The starting design was a nanobody set against a mostly helical face of an SCP2 domain-containing protein from Candidatus Methanollivieraceae. It made contact through its framework as well as its three CDR loops. Every outcome described here is a prediction drawn from computer models of the complex, and neither structures nor binding were measured.

Target sequence: MPDGLKELLKDAIEEKEVTADDIAREVERIASEDEEIKKEISLTEEMIFNVKIGDTIEIGVKINGDELSVDGISDEPDFFIDISPKILSEMLSGERDVISSLMGGDIVTWREGEVYDASKLNLLVPLMMSFARALKFKI

Starting nanobody sequence: QVQLQESGGGLVQAGGSLRLSCAASGSTSDMYRAGWYRQAPGKQRELVAVIFDEIELYADSVKGRFTISRDNAKNTVYLQMDSLRPEDTAVYYCNAVFYEHPKKQYWGQGTQVTVSS

Here is the predicted structure of the unmutated complex.
Amino acid sequence: MPDGLKELLKDAIEEKEVTADDIAREVERIASEDEEIKKEISLTEEMIFNVKIGDTIEIGVKINGDELSVDGISDEPDFFIDISPKILSEMLSGERDVISSLMGGDIVTWREGEVYDASKLNLLVPLMMSFARALKFKI
Amino acid sequence: QVQLQESGGGLVQAGGSLRLSCAASGSTSDMYRAGWYRQAPGKQRELVAVIFDEIELYADSVKGRFTISRDNAKNTVYLQMDSLRPEDTAVYYCNAVFYEHPKKQYWGQGTQVTVSS
Repeated sequence: MPDGLKELLKDAIEEKEVTADDIAREVERIASEDEEIKKEISLTEEMIFNVKIGDTIEIGVKINGDELSVDGISDEPDFFIDISPKILSEMLSGERDVISSLMGGDIVTWREGEVYDASKLNLLVPLMMSFARALKFKI
Repeated sequence: QVQLQESGGGLVQAGGSLRLSCAASGSTSDMYRAGWYRQAPGKQRELVAVIFDEIELYADSVKGRFTISRDNAKNTVYLQMDSLRPEDTAVYYCNAVFYEHPKKQYWGQGTQVTVSS
């Protein structure tokens, strides 16, 4: 079900037992099944980014060709997404726009001393919007 | 080769308005998506607005004040900036992707917007 990932995220906030692998497999499942997400993956430039969710979950996302895969964190990501417990809670409650947070840089970071290459962010926004729609987050 | 050229920047008093344009030349297809970024001195470039399909998205800092739009017949994307504030001062860059090469981004050279208090 498309709602499976949203429930895992709620459980993560509530400190129930949720692993990075649980999150990774659900993200990959949604990416393989949702037609809008599949379309946007095919239009997205190759990129790698690490995601930290709720301070406890860390995953690496890779977009390559027509595929999206999720594994452990990458040593050479293009950028980082850091969704603090507060931000995650606000997104789940509908108090925070997911895409506005991404676009405004509220959740995008990079390694200390490196210049962030924003050129890939424009292509990531439509993909993230397709995920937000599938999960029924506030856009 | 596709080229993007921004125009419409300049000096304006706080509370004023500017309209930026970004015209594409050399493209044989419509824009698939377009966006505006800005970079203030000493800051990193940030995404301001994106348009794709019939959808317009905005950063929180500009919602309600800025409007992105496009004219496919002219291969041009616009940014209407109202109620400008000194913190909107930046170089504004347009960015576009065309259906003909959907994974290739094109960038303009940038146009300066300066908002005086």

Residues are numbered sequentially along each chain, without an antibody numbering scheme. In CDR1, the binder's Tyr32 and Arg33 both engaged target Glu40. CDR2 laid Phe52, Ile55 and Leu57 across a hydrophobic patch formed by the target's Ile99, Met103, Pro126 and Met129. Framework Tyr37 and CDR3 Asn95 hydrogen-bonded around target Asn122, while Pro102 and Lys103 of CDR3 reached the target's Leu43 and Thr44. Each mutant was compared with the best design so far, called the reference, and all edits were in the binder.

The first mutant combined Arg33Leu and Ile55Leu. Arg33 had formed a salt bridge with target Glu40, hydrogen-bonded to the backbone of Leu123, and rested against Leu123 and Pro126. Ile55 had touched target Met129. The pair was expected to enhance affinity greatly, and this mutant became the reference. Leu33 lay against the target's Asn122, Leu123 and Pro126, Leu55 still met Met129, and the binder's Tyr32, Tyr37 and Leu47 gained contacts. A compact nonpolar side chain may have suited this largely hydrophobic spot better than arginine, even at the cost of a salt bridge, although neither edit was tested alone.

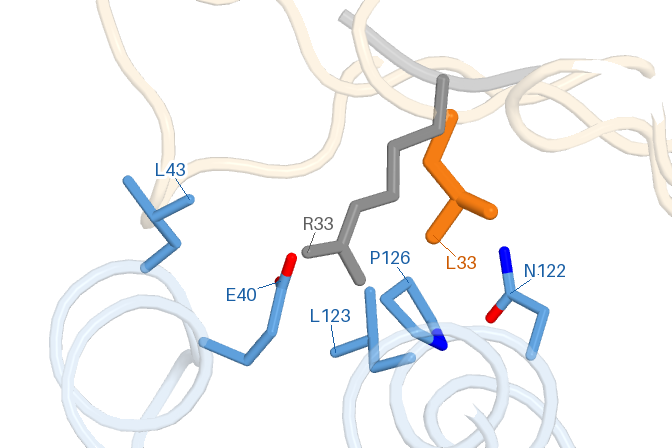
Arg33Leu near target Glu40, Asn122, Leu123 and Pro126, with the old side chain in gray, the new one in orange and target residues in blue. Only one of the repeated predictions is pictured each time, with dashes for its possible hydrogen bonds; the discussion ignores those that don't recur across predictions.

Leu57Phe altered a CDR2 residue that had touched the target's Ile99, Ser100, Met103 and Val125. It was predicted to improve binding and was carried forward. Phe57 gave up Ser100 but kept the other partners and extended to Met129 and Ile139. The flat ring probably covered the hydrophobic patch more completely than leucine had.

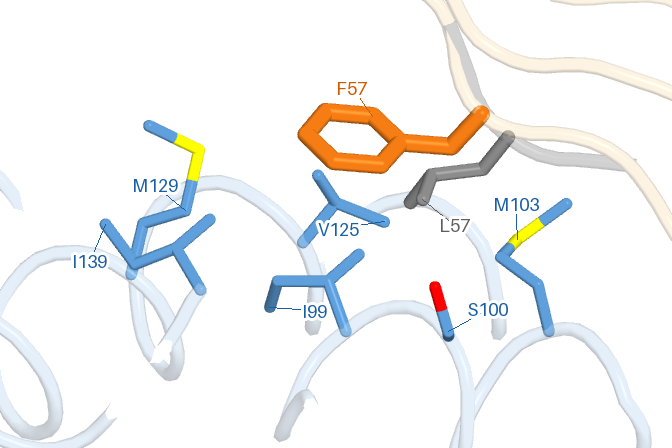
Leu57Phe among target Ile99, Ser100, Met103, Val125, Met129 and Ile139.

Phe57Trp enlarged that ring, which had spanned the target's Ile99, Met103, Val125, Met129 and Ile139. The modelled interaction got weaker, so Phe57 stayed. Trp57 touched only target Ser100 and Met103, and the binder's Tyr37 lost its hydrogen bonds to the backbone of target Ala118 and Ser119. The indole was probably too large to settle where the phenyl ring had, and a new salt bridge from binder Glu54 to target Arg133 did not appear to compensate.

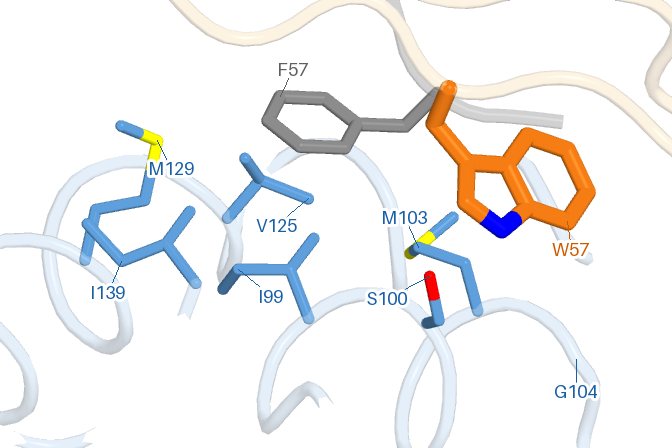
Phe57Trp with target Ile99, Ser100, Met103, Val125, Met129 and Ile139.

Tyr32His came together with Asn95Ser. Tyr32 had hydrogen-bonded to target Glu40 while lying against Glu40, Leu43 and Pro126, and Asn95 had hydrogen-bonded to target Asn122. This mutant came out behind in the prediction. His32 kept the hydrogen bond but no longer nestled against Glu40, while Ser95 made no lasting contact. The binder's Tyr37 also lost its bonds to the target backbone. Both replacements were shorter than the originals, and either could have loosened the fit.

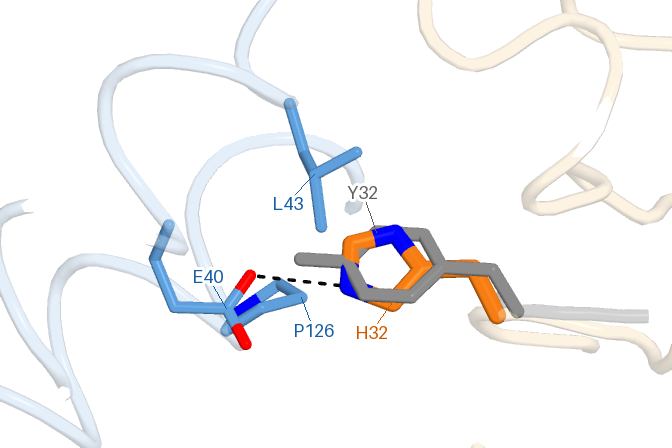
Tyr32His beside target Glu40, Leu43 and Pro126.

Another mutant paired Leu33His with Ala59Ser. Leu33 had sat against the target's Asn122, Leu123 and Pro126, whereas Ala59 in CDR2 had only grazed Met103. The predicted effect was strongly negative. His33 retained only Asn122, and Ser59 brushed target Met103 and Gly104. A polar ring withdrawing from the nonpolar Leu123 and Pro126 seemed the likelier cause, though the serine could have contributed.

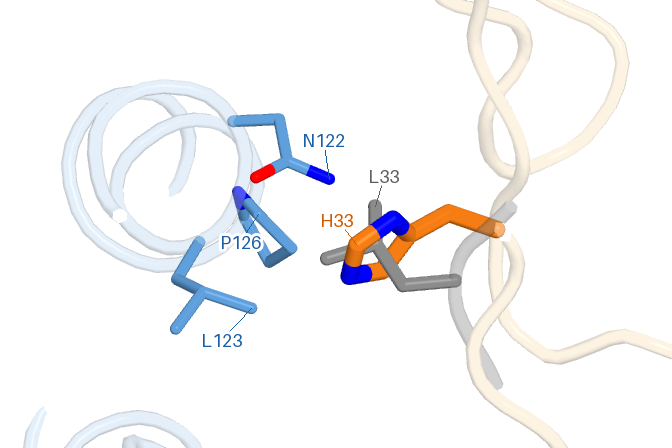
Leu33His with target Asn122, Leu123 and Pro126.

Leu33Ile changed only the shape of the side chain facing the target's Asn122, Leu123 and Pro126. It was expected to reduce affinity. Ile33 kept Asn122 and Pro126 but exchanged Leu123 for Val125. Since the two residues are similar in size and hydrophobicity, the result suggested that branching mattered: leucine branches farther from the backbone, which may have let it reach Leu123.

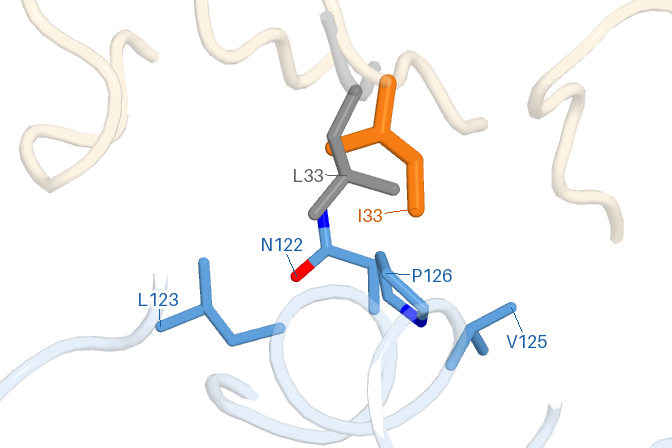
Leu33Ile among target Asn122, Leu123, Val125 and Pro126.

Tyr32Glu replaced the ring that had hydrogen-bonded to target Glu40 and leaned on Leu43 and Pro126. Binding was predicted to be severely impaired. Glu32 kept only the Pro126 contact and placed its negative charge near that of Glu40. Repulsion, added to the loss of the hydrogen bond and the aromatic surface, was the probable reason. A salt bridge gained elsewhere, between binder Arg45 and target Asp117, did not rescue the mutant.

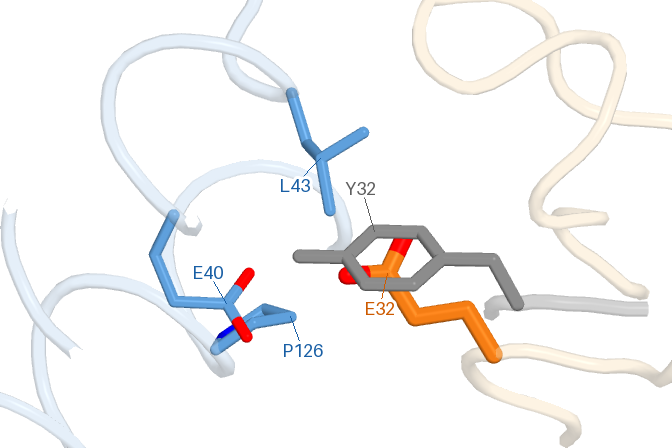
Tyr32Glu near target Glu40, Leu43 and Pro126.

Asn95His edited the CDR3 residue whose amide had hydrogen-bonded to target Asn122. The modelled interaction became much weaker. Yet His95 preserved a hydrogen bond to Asn122 and also pressed against it, so the contacts did not explain the outcome. The bulkier ring may have been hard to accommodate there.

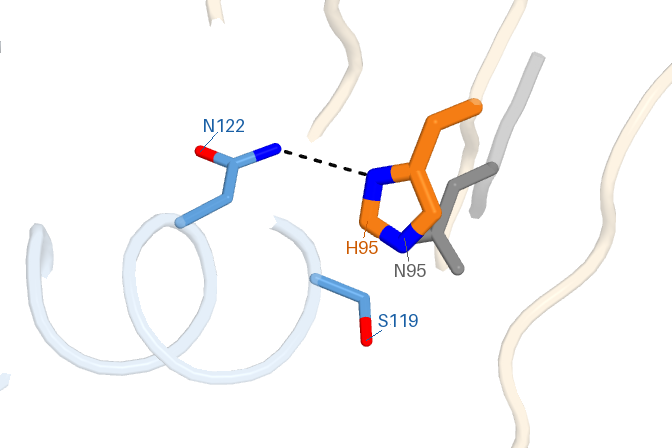
Asn95His beside target Ser119 and Asn122.

Val50Leu and Phe52His were made together in CDR2. Val50 had touched the target's Met103 and Val125, and Phe52 had covered Pro126 and Met129. Predicted binding was essentially unchanged, and the reference was retained. Leu50 lost Met103, while His52 kept both partners of the phenylalanine. Elsewhere, binder Leu33 lost contacts and Glu54 gained a salt bridge to target Arg133. Position 52 might tolerate a more polar ring, or gains and losses might simply have cancelled.

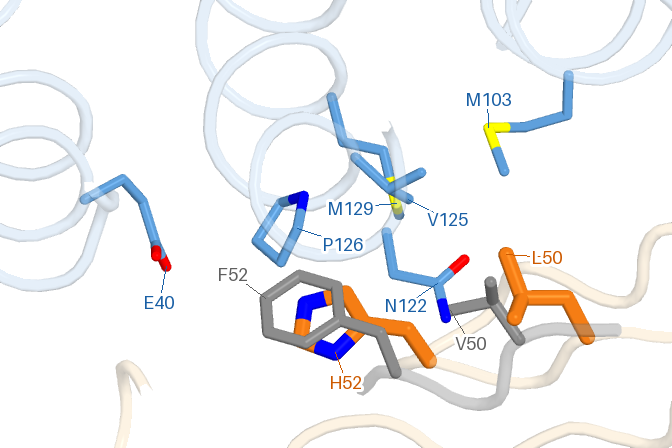
Phe52His and Val50Leu with target Met103, Val125, Pro126 and Met129.

Leu33Val was combined with Pro102Gly. Leu33 had contacted the target's Asn122, Leu123 and Pro126, and Pro102 in CDR3 had rested on target Leu43. This mutant fell far behind in the prediction. Val33 missed Leu123, as isoleucine and histidine had, and Gly102 only skimmed target Leu43 and Glu45. The binder's Val50 and Phe57 also lost touch with target Val125. Both edits removed nonpolar surface, and glycine may have made the loop more flexible, but their shares could not be separated.

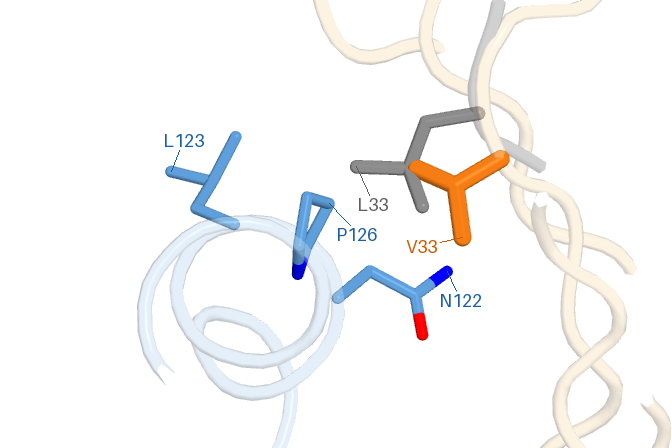
Leu33Val with target Asn122, Leu123 and Pro126.

Tyr32Trp and Leu55Phe introduced larger aromatic side chains. Tyr32 had joined a hydrogen bond to target Glu40 with contacts to Glu40, Leu43 and Pro126, while Leu55 had touched Met129. The pair was expected to reduce affinity sharply. Trp32 stayed on Leu43 and Pro126 but lost Glu40 altogether, and Phe55 still met Met129. A salt bridge between binder Asp53 and target Arg133 also disappeared. The added bulk may have disturbed neighbouring polar interactions without finding new partners.

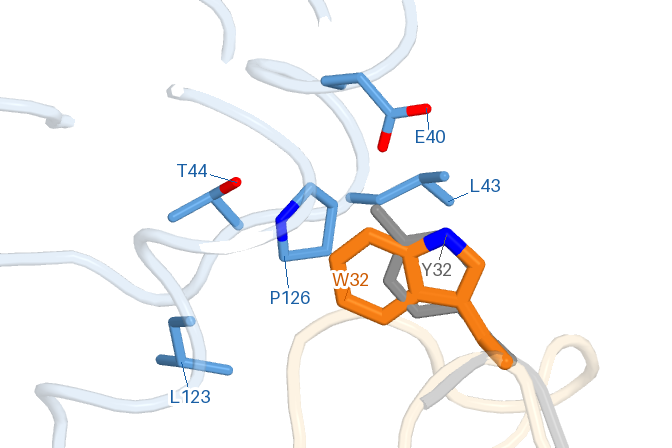
Tyr32Trp near target Glu40, Leu43 and Pro126.

Asp53Glu and Glu56Gly both lay in CDR2. Asp53 had formed the salt bridge with target Arg133, and Glu56 had made no consistent contact with the target. The predicted effect was positive, and this mutant became the reference. Glu53 kept the bridge, although it approached the target's acidic Glu36 and Glu40. Gly56 remained out of contact, and binder Leu55 let go of target Met129. These contacts offered no clear explanation. The longer acid might have reached Arg133 more comfortably, or glycine might have eased the loop's conformation while removing a negative charge.

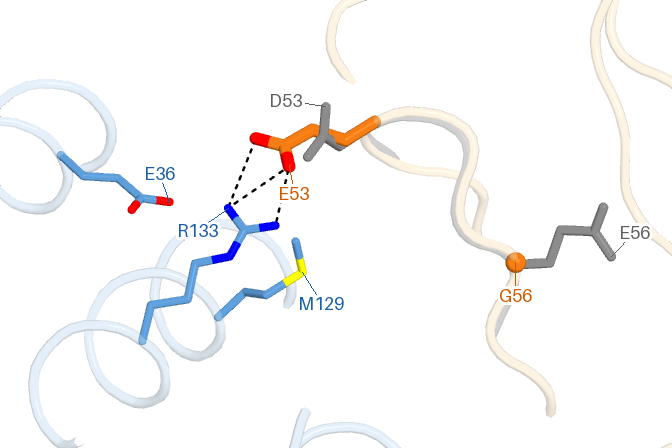
Asp53Glu and Glu56Gly with target Glu36, Met129 and Arg133.

Val50Leu was then paired with Tyr99His. In the new reference, Val50 had touched the target's Met103, Asn122 and Val125, and the binder's Tyr99 in CDR3 had only brushed target Leu43. The mutant was predicted to impair binding. Leu50 again lost Met103, and His99 had no persistent partner. Leucine may have fitted this spot less neatly than valine, but the earlier mutant containing it had been neutral, so it could not be assigned the loss.

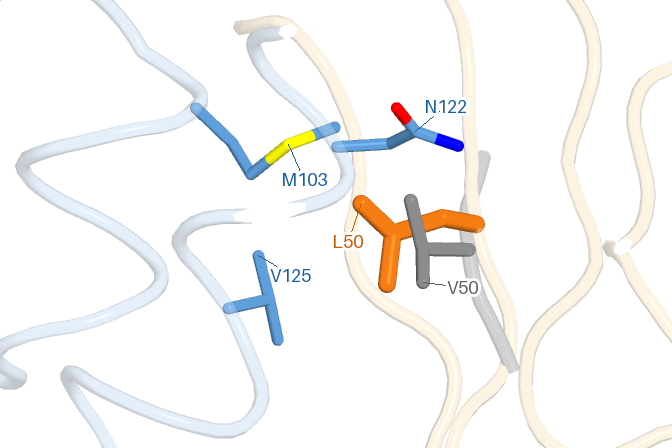
Val50Leu among target Met103, Asn122 and Val125.

Tyr32Trp was also tried with Gln105Phe. Tyr32 had held its contacts with the target's Glu40, Leu43 and Pro126. Gln105 in CDR3 had hydrogen-bonded to target Asn122 and the backbone of Ser119, and had touched Leu123. The modelled interaction weakened greatly. This time Trp32 kept a hydrogen bond to Glu40, though it no longer lay against that residue. Phe105 touched target Lys120 and Leu123, but its ring could not replace the glutamine's hydrogen bonds. Their loss plausibly mattered, and a second large setback involving Trp32 cast suspicion on that edit too.

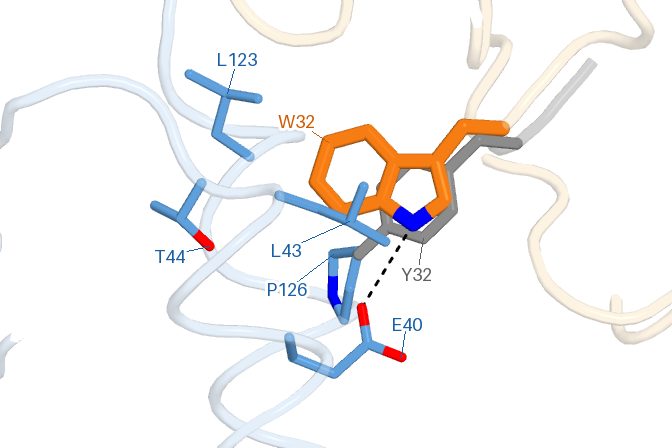
Tyr32Trp with target Glu40, Leu43, Thr44, Leu123 and Pro126.

Phe57Asn was combined with Ala59Gly. Phe57 had covered the target's Ile99, Met103, Val125, Met129 and Ile139, while Ala59 had made only glancing contact with Met103. The mutant came out behind the reference in the prediction. Asn57 reached only Ile99, and Gly59 still grazed Met103. Leaving the hydrophobic patch largely uncovered was the likely cause, although the glycine was not tested separately.

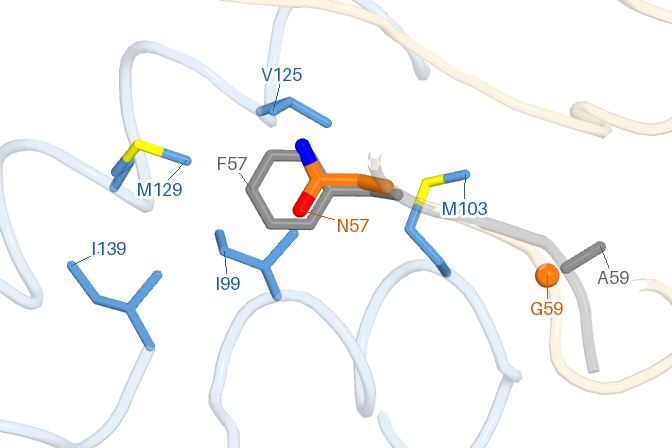
Phe57Asn and Ala59Gly with target Ile99, Met103, Val125, Met129 and Ile139.

The best design overall therefore carried Arg33Leu, Asp53Glu, Ile55Leu, Glu56Gly and Leu57Phe. It came out far ahead of the starting design in the prediction, and its interface was modelled with confidence.

Final nanobody sequence: QVQLQESGGGLVQAGGSLRLSCAASGSTSDMYLAGWYRQAPGKQRELVAVIFEELGFYADSVKGRFTISRDNAKNTVYLQMDSLRPEDTAVYYCNAVFYEHPKKQYWGQGTQVTVSS

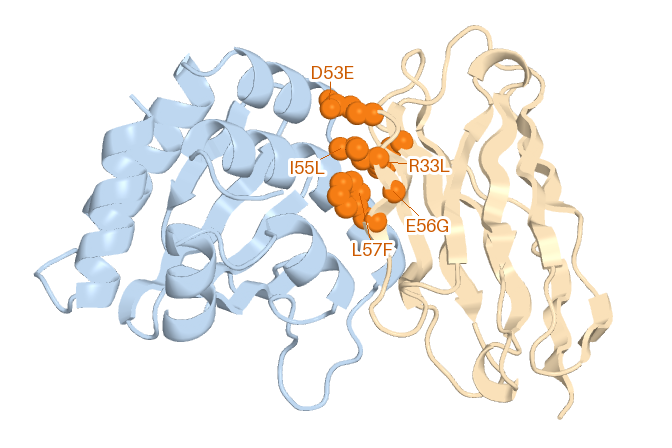
The final complex, with the target in pale blue, the binder in pale orange and the side chains that differ from the start as orange spheres.

Taken together, the predictions favored closely fitted nonpolar side chains on the target's hydrophobic surface. At binder position 57, phenylalanine covered the patch from target Ile99 and Met103 to Met129 and Ile139, and did better than either leucine or tryptophan. At position 33, leucine suited the target's Leu123 and Pro126, where even isoleucine fell short. Binder Val50 and Phe52 covered the surface between these sites.

Around this core, the predictions favored keeping the polar partnerships: binder Tyr32 with target Glu40, an acid at position 53 facing target Arg133, and the binder's Tyr37, Asn95 and Gln105 around target Ser119 and Asn122. They argued against an acid at position 32 and histidine at 95, and, less directly, against small or polar residues at 33 and 57 and extra bulk at 32.